A minibinder against a YchJ family protein from Brevibacterium

The binder covered a surface of helices, loops and strands on the Brevibacterium YchJ family protein, where exposed hydrophobic side chains lay among acidic residues and several arginines. Every structure here is a computer model, and each gain, loss or tie in binding was calculated, never measured.

Target sequence, possibly one domain of the protein: MTDSTARTPDKLASAQPAQDQTAQDQTASAPVPPASASQASAPCPCGGYPKGATYSQCCEPALTLTTWPPTAQQLMRSRYTAHVKGDEDHLFRTWHPKTRPARIDVGDGAEWIGLRVEAVSAGGVQDEEGVVEYRAAYREPDGSSGELHEVARFVRRARRWMYLGPAEVLG

Starting binder, 68 residues: MLTYEEYEEAARRLAREPGMRRHFRVLAEMLEDEREEFESEEEFDAYLAETYRQMIEILRRRLERQRQ

Predicted structure:
Amino acid sequence: MTDSTARTPDKLASAQPAQDQTAQDQTASAPVPPASASQASAPCPCGGYPKGATYSQCCEPALTLTTWPPTAQQLMRSRYTAHVKGDEDHLFRTWHPKTRPARIDVGDGAEWIGLRVEAVSAGGVQDEEGVVEYRAAYREPDGSSGELHEVARFVRRARRWMYLGPAEVLG
Amino acid sequence: MLTYEEYEEAARRLAREPGMRRHFRVLAEMLEDEREEFESEEEFDAYLAETYRQMIEILRRRLERQRQ
């Protein structure tokens, strides 16, 4: 998933090399729900947290602002689901204002077809910072496919988890 | 500067979806919680006005997509 200003691979590819990560899958979210299935009883587009949870059990409360995600991973999953559903409101509200782009646009036509969370560092209910490493699979309108890889940073701002942006390159 | 009431009124004209009032109320509460992150009232007011304007534009695009 790009930094939610755009889902284009060109922007992310210029910002970070996505293909050199050694993948250690600790918390993979395996199911790929149907691209258009957003009914509350359907599997959550993010694969579910816990695994297999339906949309209504997982991301829907966050997208409807019934609850704010209590952990960085749950926030990240909700943002992935927002991309699947084209929910600019959710992306805007959950993006830290200091790093949020002036314009959020989810209309590039790519279809998000799966999410795999590879690592989580901190980001729990008592934490102020967290990191979530994930891969998001996509298909372009021309039928080609690809994968976004991000090590995403999250911080708690005024008691709410916010997406900050990609982690700095580790030395 | 847009106030919460001006934002809410604009939003009511633009959307009738269930729970949309909650979306706007939560945004206003979130922004008020963030007041202490700014050094001056002028900086916060500018942030507030820009944030409300962006959210109204996002809502307008959402409504246009729903009517298409």

At the start, the binder's second helix ran past target Thr64, Leu65 and Trp68 to the strand residues Arg157 and Arg160. Its third helix lay against target Pro97 and a helix bearing Glu88, Asp89 and Phe92. All swaps were in the binder, and each candidate was built on and compared with the baseline, the best design up to then.

1. M30Q replaced a second-helix methionine that rested on target Trp68 and Arg160. The binder's predicted hold on the target tightened. Gln30 kept both contacts and added a hydrogen bond to the backbone of target Arg93, while binder His23 met target Asp89. A long side chain with a polar tip probably suited this partly polar site better than methionine. This became the baseline.

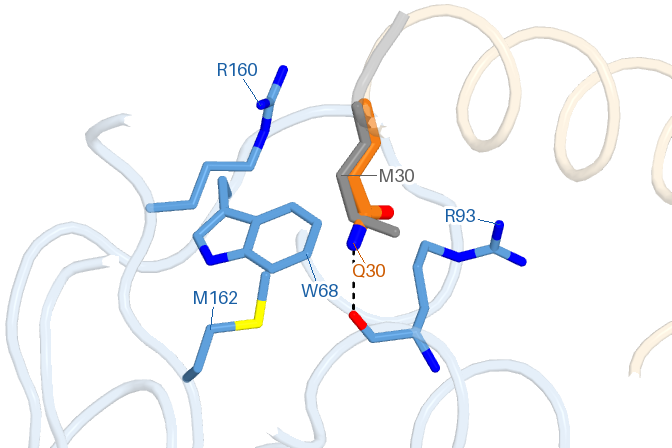
M30Q near target Trp68, Arg93, Arg160 and Met162, with the old side chain gray, the new one orange and target residues blue. Here and below, any dashes link polar atoms that lie close in one sampled model; the text counts only contacts that most of the models share.

2. E34K reversed the charge of a second-helix glutamate salt-bridged to target Arg157, and E57A trimmed a third-helix residue with no steady contact. Predicted binding was greatly diminished. Neither new residue engaged the target, and the binder shifted, parting its His23 from target Asp89. A lysine facing an arginine was the likelier cause, though the swaps were not separated.

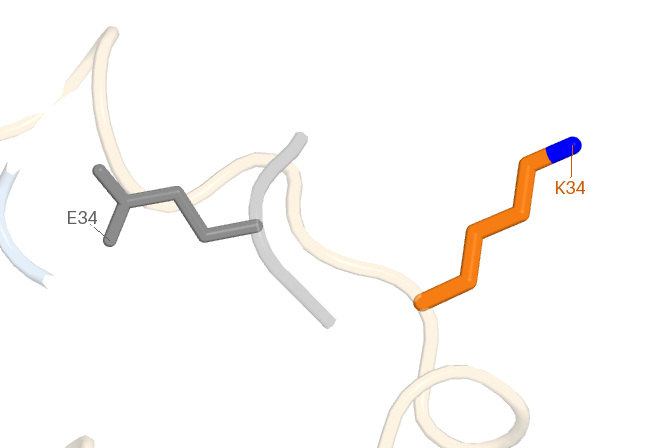
E34K, with the two binder models superimposed and no target residue near enough to draw.

3. The binder was altered by V26K, where valine lay against target Leu65, and E34R, at the salt bridge to target Arg157. Its modelled grip was thereby much loosened. No reliable pose emerged, so new contacts could not be read. Charge beside a leucine and repulsion between arginines were both plausible costs.

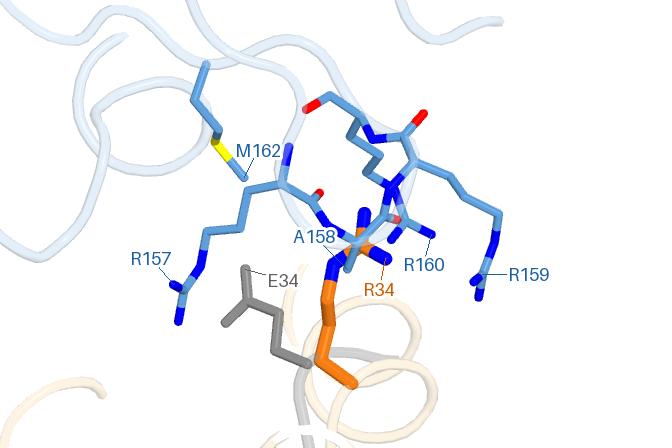
E34R laid onto the baseline pose, near target Arg157, Arg160 and Met162.

4. I58V shortened a third-helix side chain that sat against target Glu88 and Phe92. There was reason to expect binding neither stronger nor weaker. Val58 reached both residues and Asp89 as well, so the smaller branched side chain apparently sufficed. The baseline kept isoleucine.

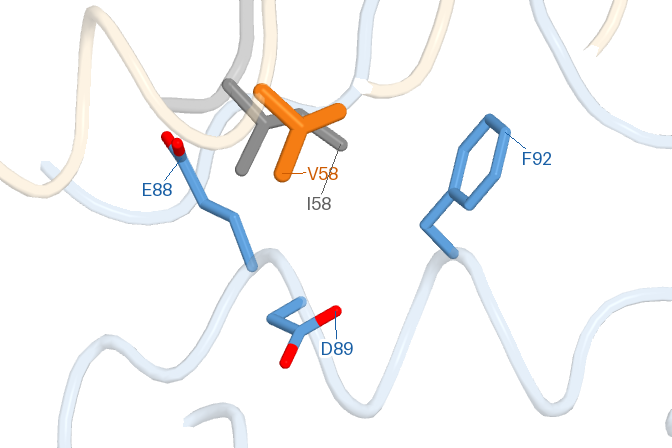
I58V beside target Glu88, Asp89 and Phe92.

5. D33E lengthened the second-helix acid that paired with target Arg160. The computed hold loosened. Glu33 still formed the salt bridge, so the contacts did not explain the loss. The shorter aspartate may have held its charge in place with less flexibility or strain.

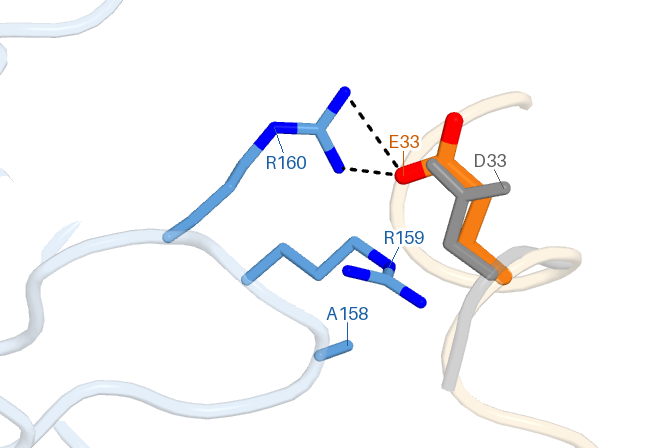
D33E near target Ala158, Arg159 and Arg160.

6. E57F put an aromatic ring in place of a third-helix glutamate that had no lasting target contact. Predicted binding was preserved. Phe57 lay against target Arg103, and binder Arg61 no longer sat close to that like charge. Both changes looked favorable, yet this peripheral site seemed to offer little, and the swap was not kept.

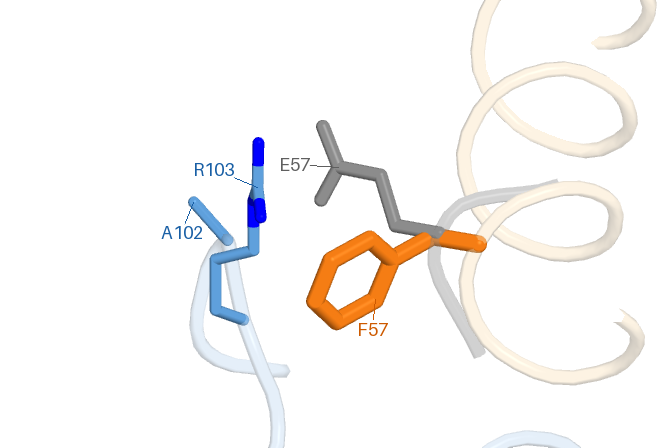
E57F beside target Ala102 and Arg103.

7. E34P replaced the partner of target Arg157, and R62M replaced a third-helix arginine that grazed target Asp89. The modelled grip became far looser. Pro34 made no steady contact, Met62 only brushed target Arg93, and the binder shifted much as in candidate 2. Proline removed the charge and, lacking a backbone NH, may also have disturbed the helix.

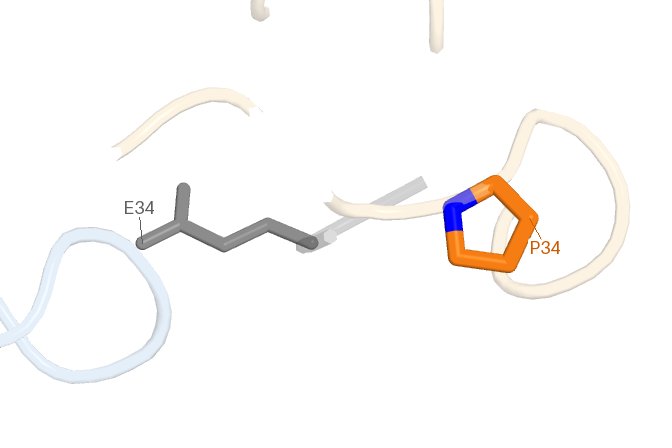
E34P, with the two binder models superimposed and no target residue within drawing range.

8. D33F exchanged the aspartate paired with target Arg160 for a ring. Binding was expected to be weaker. Phe33 settled on target Ala158, while binder Glu29 and Glu37 formed salt bridges to target Arg160 and Arg157, respectively. Binder Val26 lost target Leu65, however, and Gln30 lost Trp68 and its backbone hydrogen bond. As with glutamate, a larger residue at 33 seemed to fit less well.

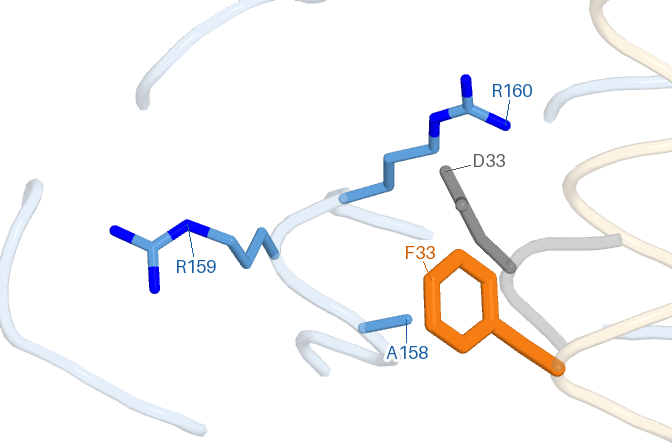
D33F near target Ala158, Arg159 and Arg160.

9. E37P changed a second-helix glutamate lying against target Arg157, and R62A removed the arginine that skimmed target Asp89. The predicted hold loosened sharply, and the model found no dependable placement for the binder. A proline distorting the helix beside Arg157 was a reasonable suspect, but the alanine could not be cleared.

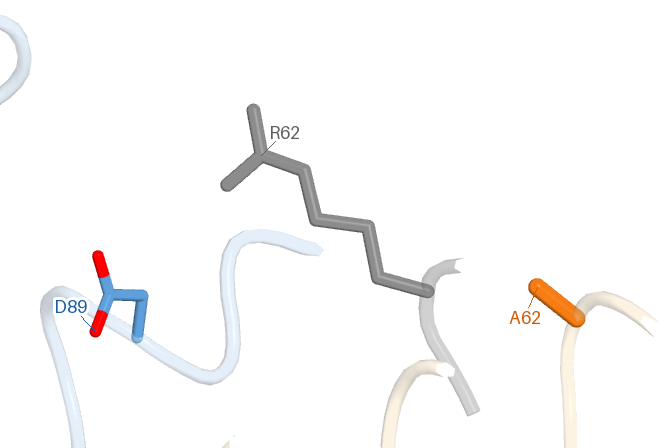
R62A laid onto the baseline pose, beside target Asp89.

10. R22Q altered a second-helix residue in faint contact with target Thr64 and Leu65, while E34F replaced the acid bridging to target Arg157. Computed binding was greatly diminished. Gln22 rested on Leu65, and Phe34 spread across target His96, Pro97, Arg157 and Met162. The salt bridges from binder positions 33 and 34 both disappeared, and the added packing apparently could not replace them.

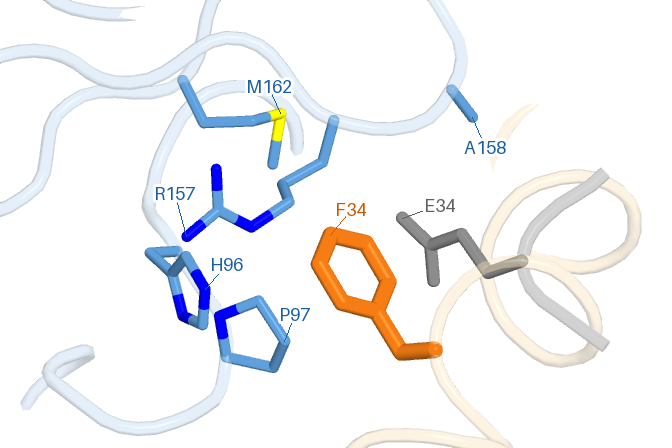
E34F among target His96, Pro97, Arg157, Ala158 and Met162.

11. The binder was altered by V26Y, against target Leu65, and T51V, on the third helix against target Phe92. Its predicted grip was loosened. Both new residues kept those partners, and binder Arg61 gained a hydrogen bond to the backbone of target Ile104. The contacts offered no clear reason for the decline, and either swap could have caused it.

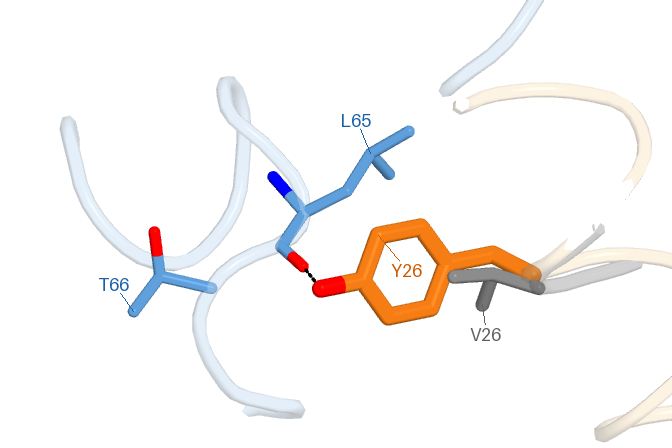
V26Y beside target Leu65 and Thr66.

12. F38E charged a loop residue that barely reached target Arg157, and Y47A removed a third-helix ring resting on target Pro97. There was reason to expect far weaker binding. The complex could not be modelled with confidence. Losing two aromatics may have cost both the cover over Pro97 and some of the binder's own packing.

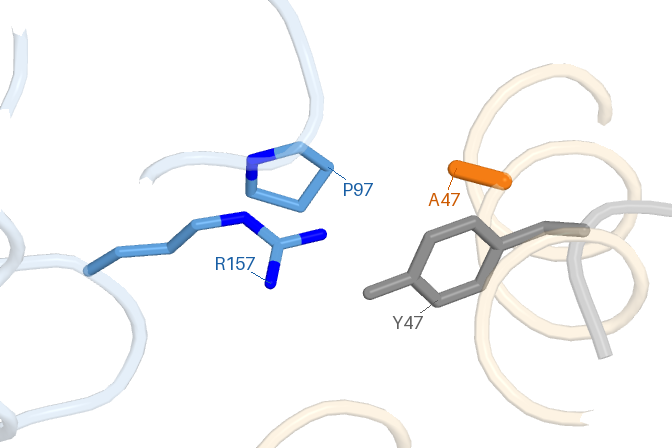
Y47A near target Pro97 and Arg157.

13. Q54A and R61A trimmed the third helix, where Gln54 touched target Phe92, and Arg61 paired with target Glu88 while sitting near the like charge of Arg103. The modelled hold tightened. Ala54 still met Phe92, Ala61 made no steady contact, and binder Met55 gained target Asp89 and Arg93. Less bulk may have let the helix settle, or relief of repulsion may have helped. Both swaps entered the baseline.

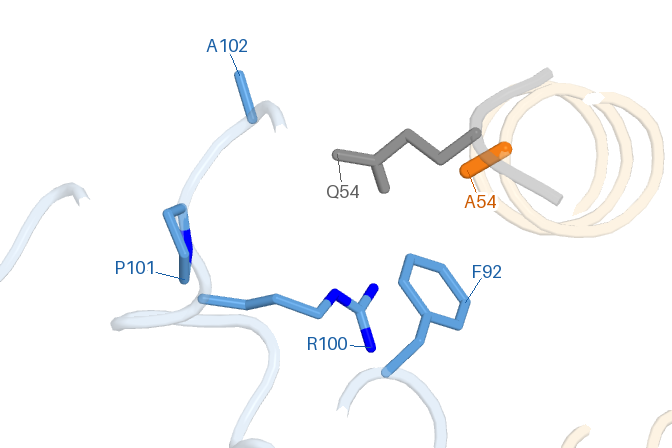
Q54A near target Phe92, Arg100, Pro101 and Ala102.

14. M55Y replaced the methionine lying on target Asp89, Phe92 and Arg93, and A61R restored arginine where alanine made no steady contact. Predicted binding was greatly enhanced. Tyr55 packed against Asp89 and Phe92 and hydrogen-bonded to Asp89 and Arg93. Arg61 regained target Glu88 and leaned on Arg103, while binder His23 bonded to the backbone of target Leu63. A ring tipped with a hydroxyl plausibly suited this mixed patch, although tyrosine was not tested alone. The pair was carried forward.

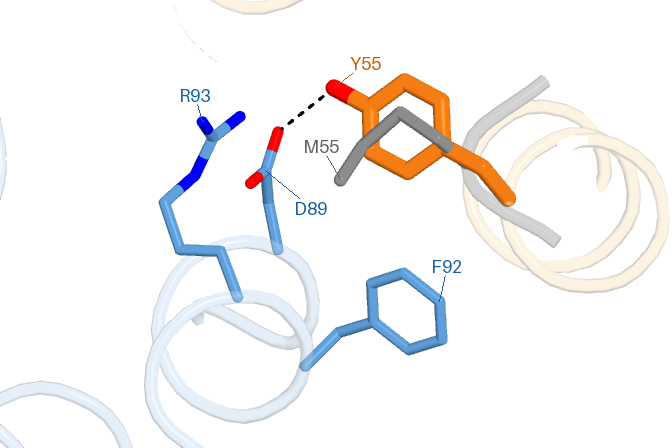
M55Y against target Asp89, Phe92 and Arg93.

15. The binder was altered by Q30K, where glutamine touched target Trp68 and Arg160 and bonded to the Arg93 backbone. Its computed grip stayed about as it was. Lys30 lost that bond but kept the packing and added target Met162. This suggested that length and a polar end mattered more than the particular hydrogen bond. Glutamine stayed in the baseline.

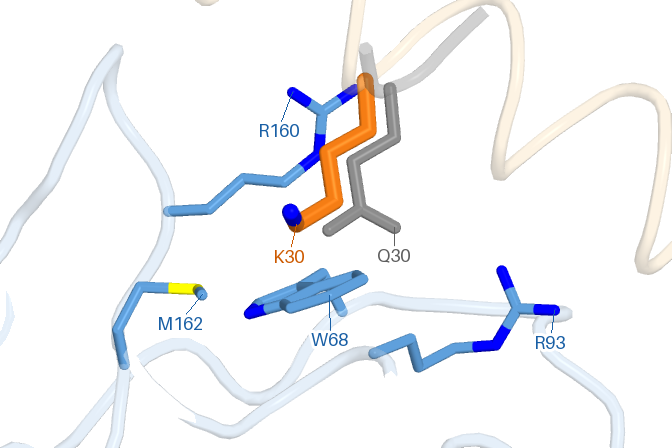
Q30K near target Trp68, Arg93, Arg160 and Met162.

16. E34L replaced the acid paired with target Arg157, and I58L reshaped the side chain on target Glu88, Asp89 and Phe92. Binding was expected to be much weaker. Leu34 turned to target Pro97 and Met162, Leu58 lost Asp89, and binder His23 gave up its backbone hydrogen bonds. The missing salt bridge was again the probable cost, with Leu58 possibly adding to it.

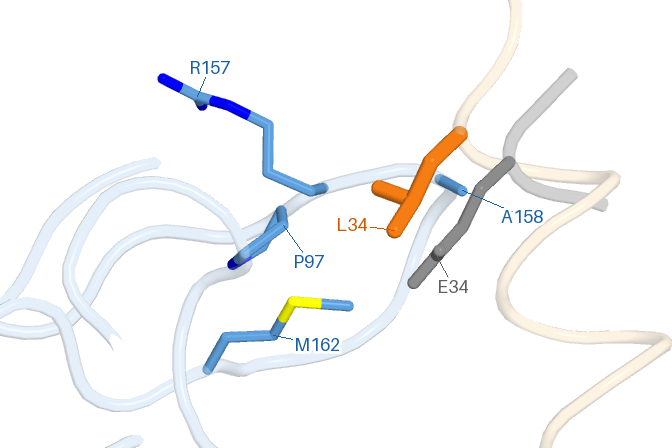
E34L near target Pro97, Arg157, Ala158 and Met162.

17. P18A changed a second-helix proline with no steady target contact. The predicted hold was essentially unchanged. Ala18 also stayed clear of the target. Binder Met20 gained target Asp89, while the hydrogen bonds from His23 to target Leu63 and from Tyr55 to target Arg93 dropped out, suggesting neither was indispensable. The swap was not kept.

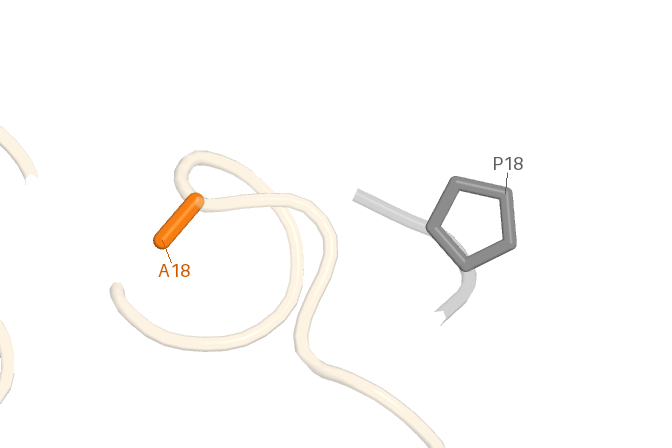
P18A, with the two binder models superimposed and no target residue close enough to show.

The best design was candidate 14, which differed from the start by M30Q, Q54A and M55Y. It was predicted to bind far better than the starting binder, with a confidently modelled interface.

Final binder: MLTYEEYEEAARRLAREPGMRRHFRVLAEQLEDEREEFESEEEFDAYLAETYRAYIEILRRRLERQRQ

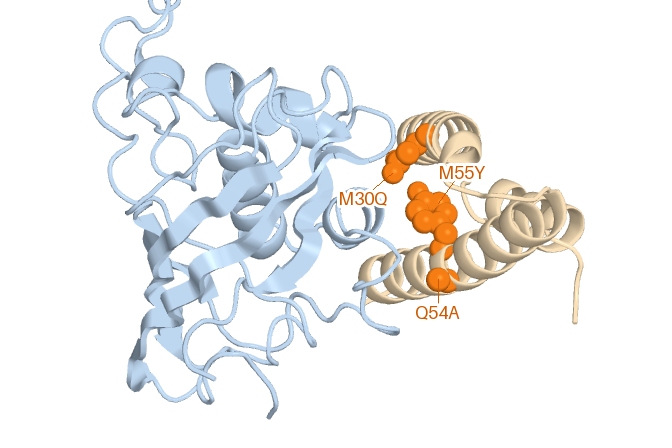
The final complex, with the target pale blue, the binder pale orange and the side chains that differ from the start as orange spheres.

On the second helix, the predictions favored acids facing the target's strand arginines: Glu34 for Arg157 and the short Asp33 for Arg160. Every candidate that replaced Glu34 fared far worse, though each carried a second swap, and both single swaps of Asp33 lost ground. Position 30 favored a long, polar-tipped side chain over target Trp68, with glutamine and lysine about equal. Binder His23 and the compact Val26 covered target Leu65.

On the third helix, the predictions favored Tyr55 against target Asp89, Phe92 and Arg93, in company with a small Ala54 and with Arg61 paired to target Glu88. Isoleucine or valine served at 58, and binder Tyr47 covered target Pro97. Positions 18 and 57 tolerated the single swaps tried. The changes to avoid, by these predictions, were trading the two acids for hydrophobic contact, putting positive charge at 34, placing proline at 34 or 37, and stripping the aromatics at 38 and 47 together.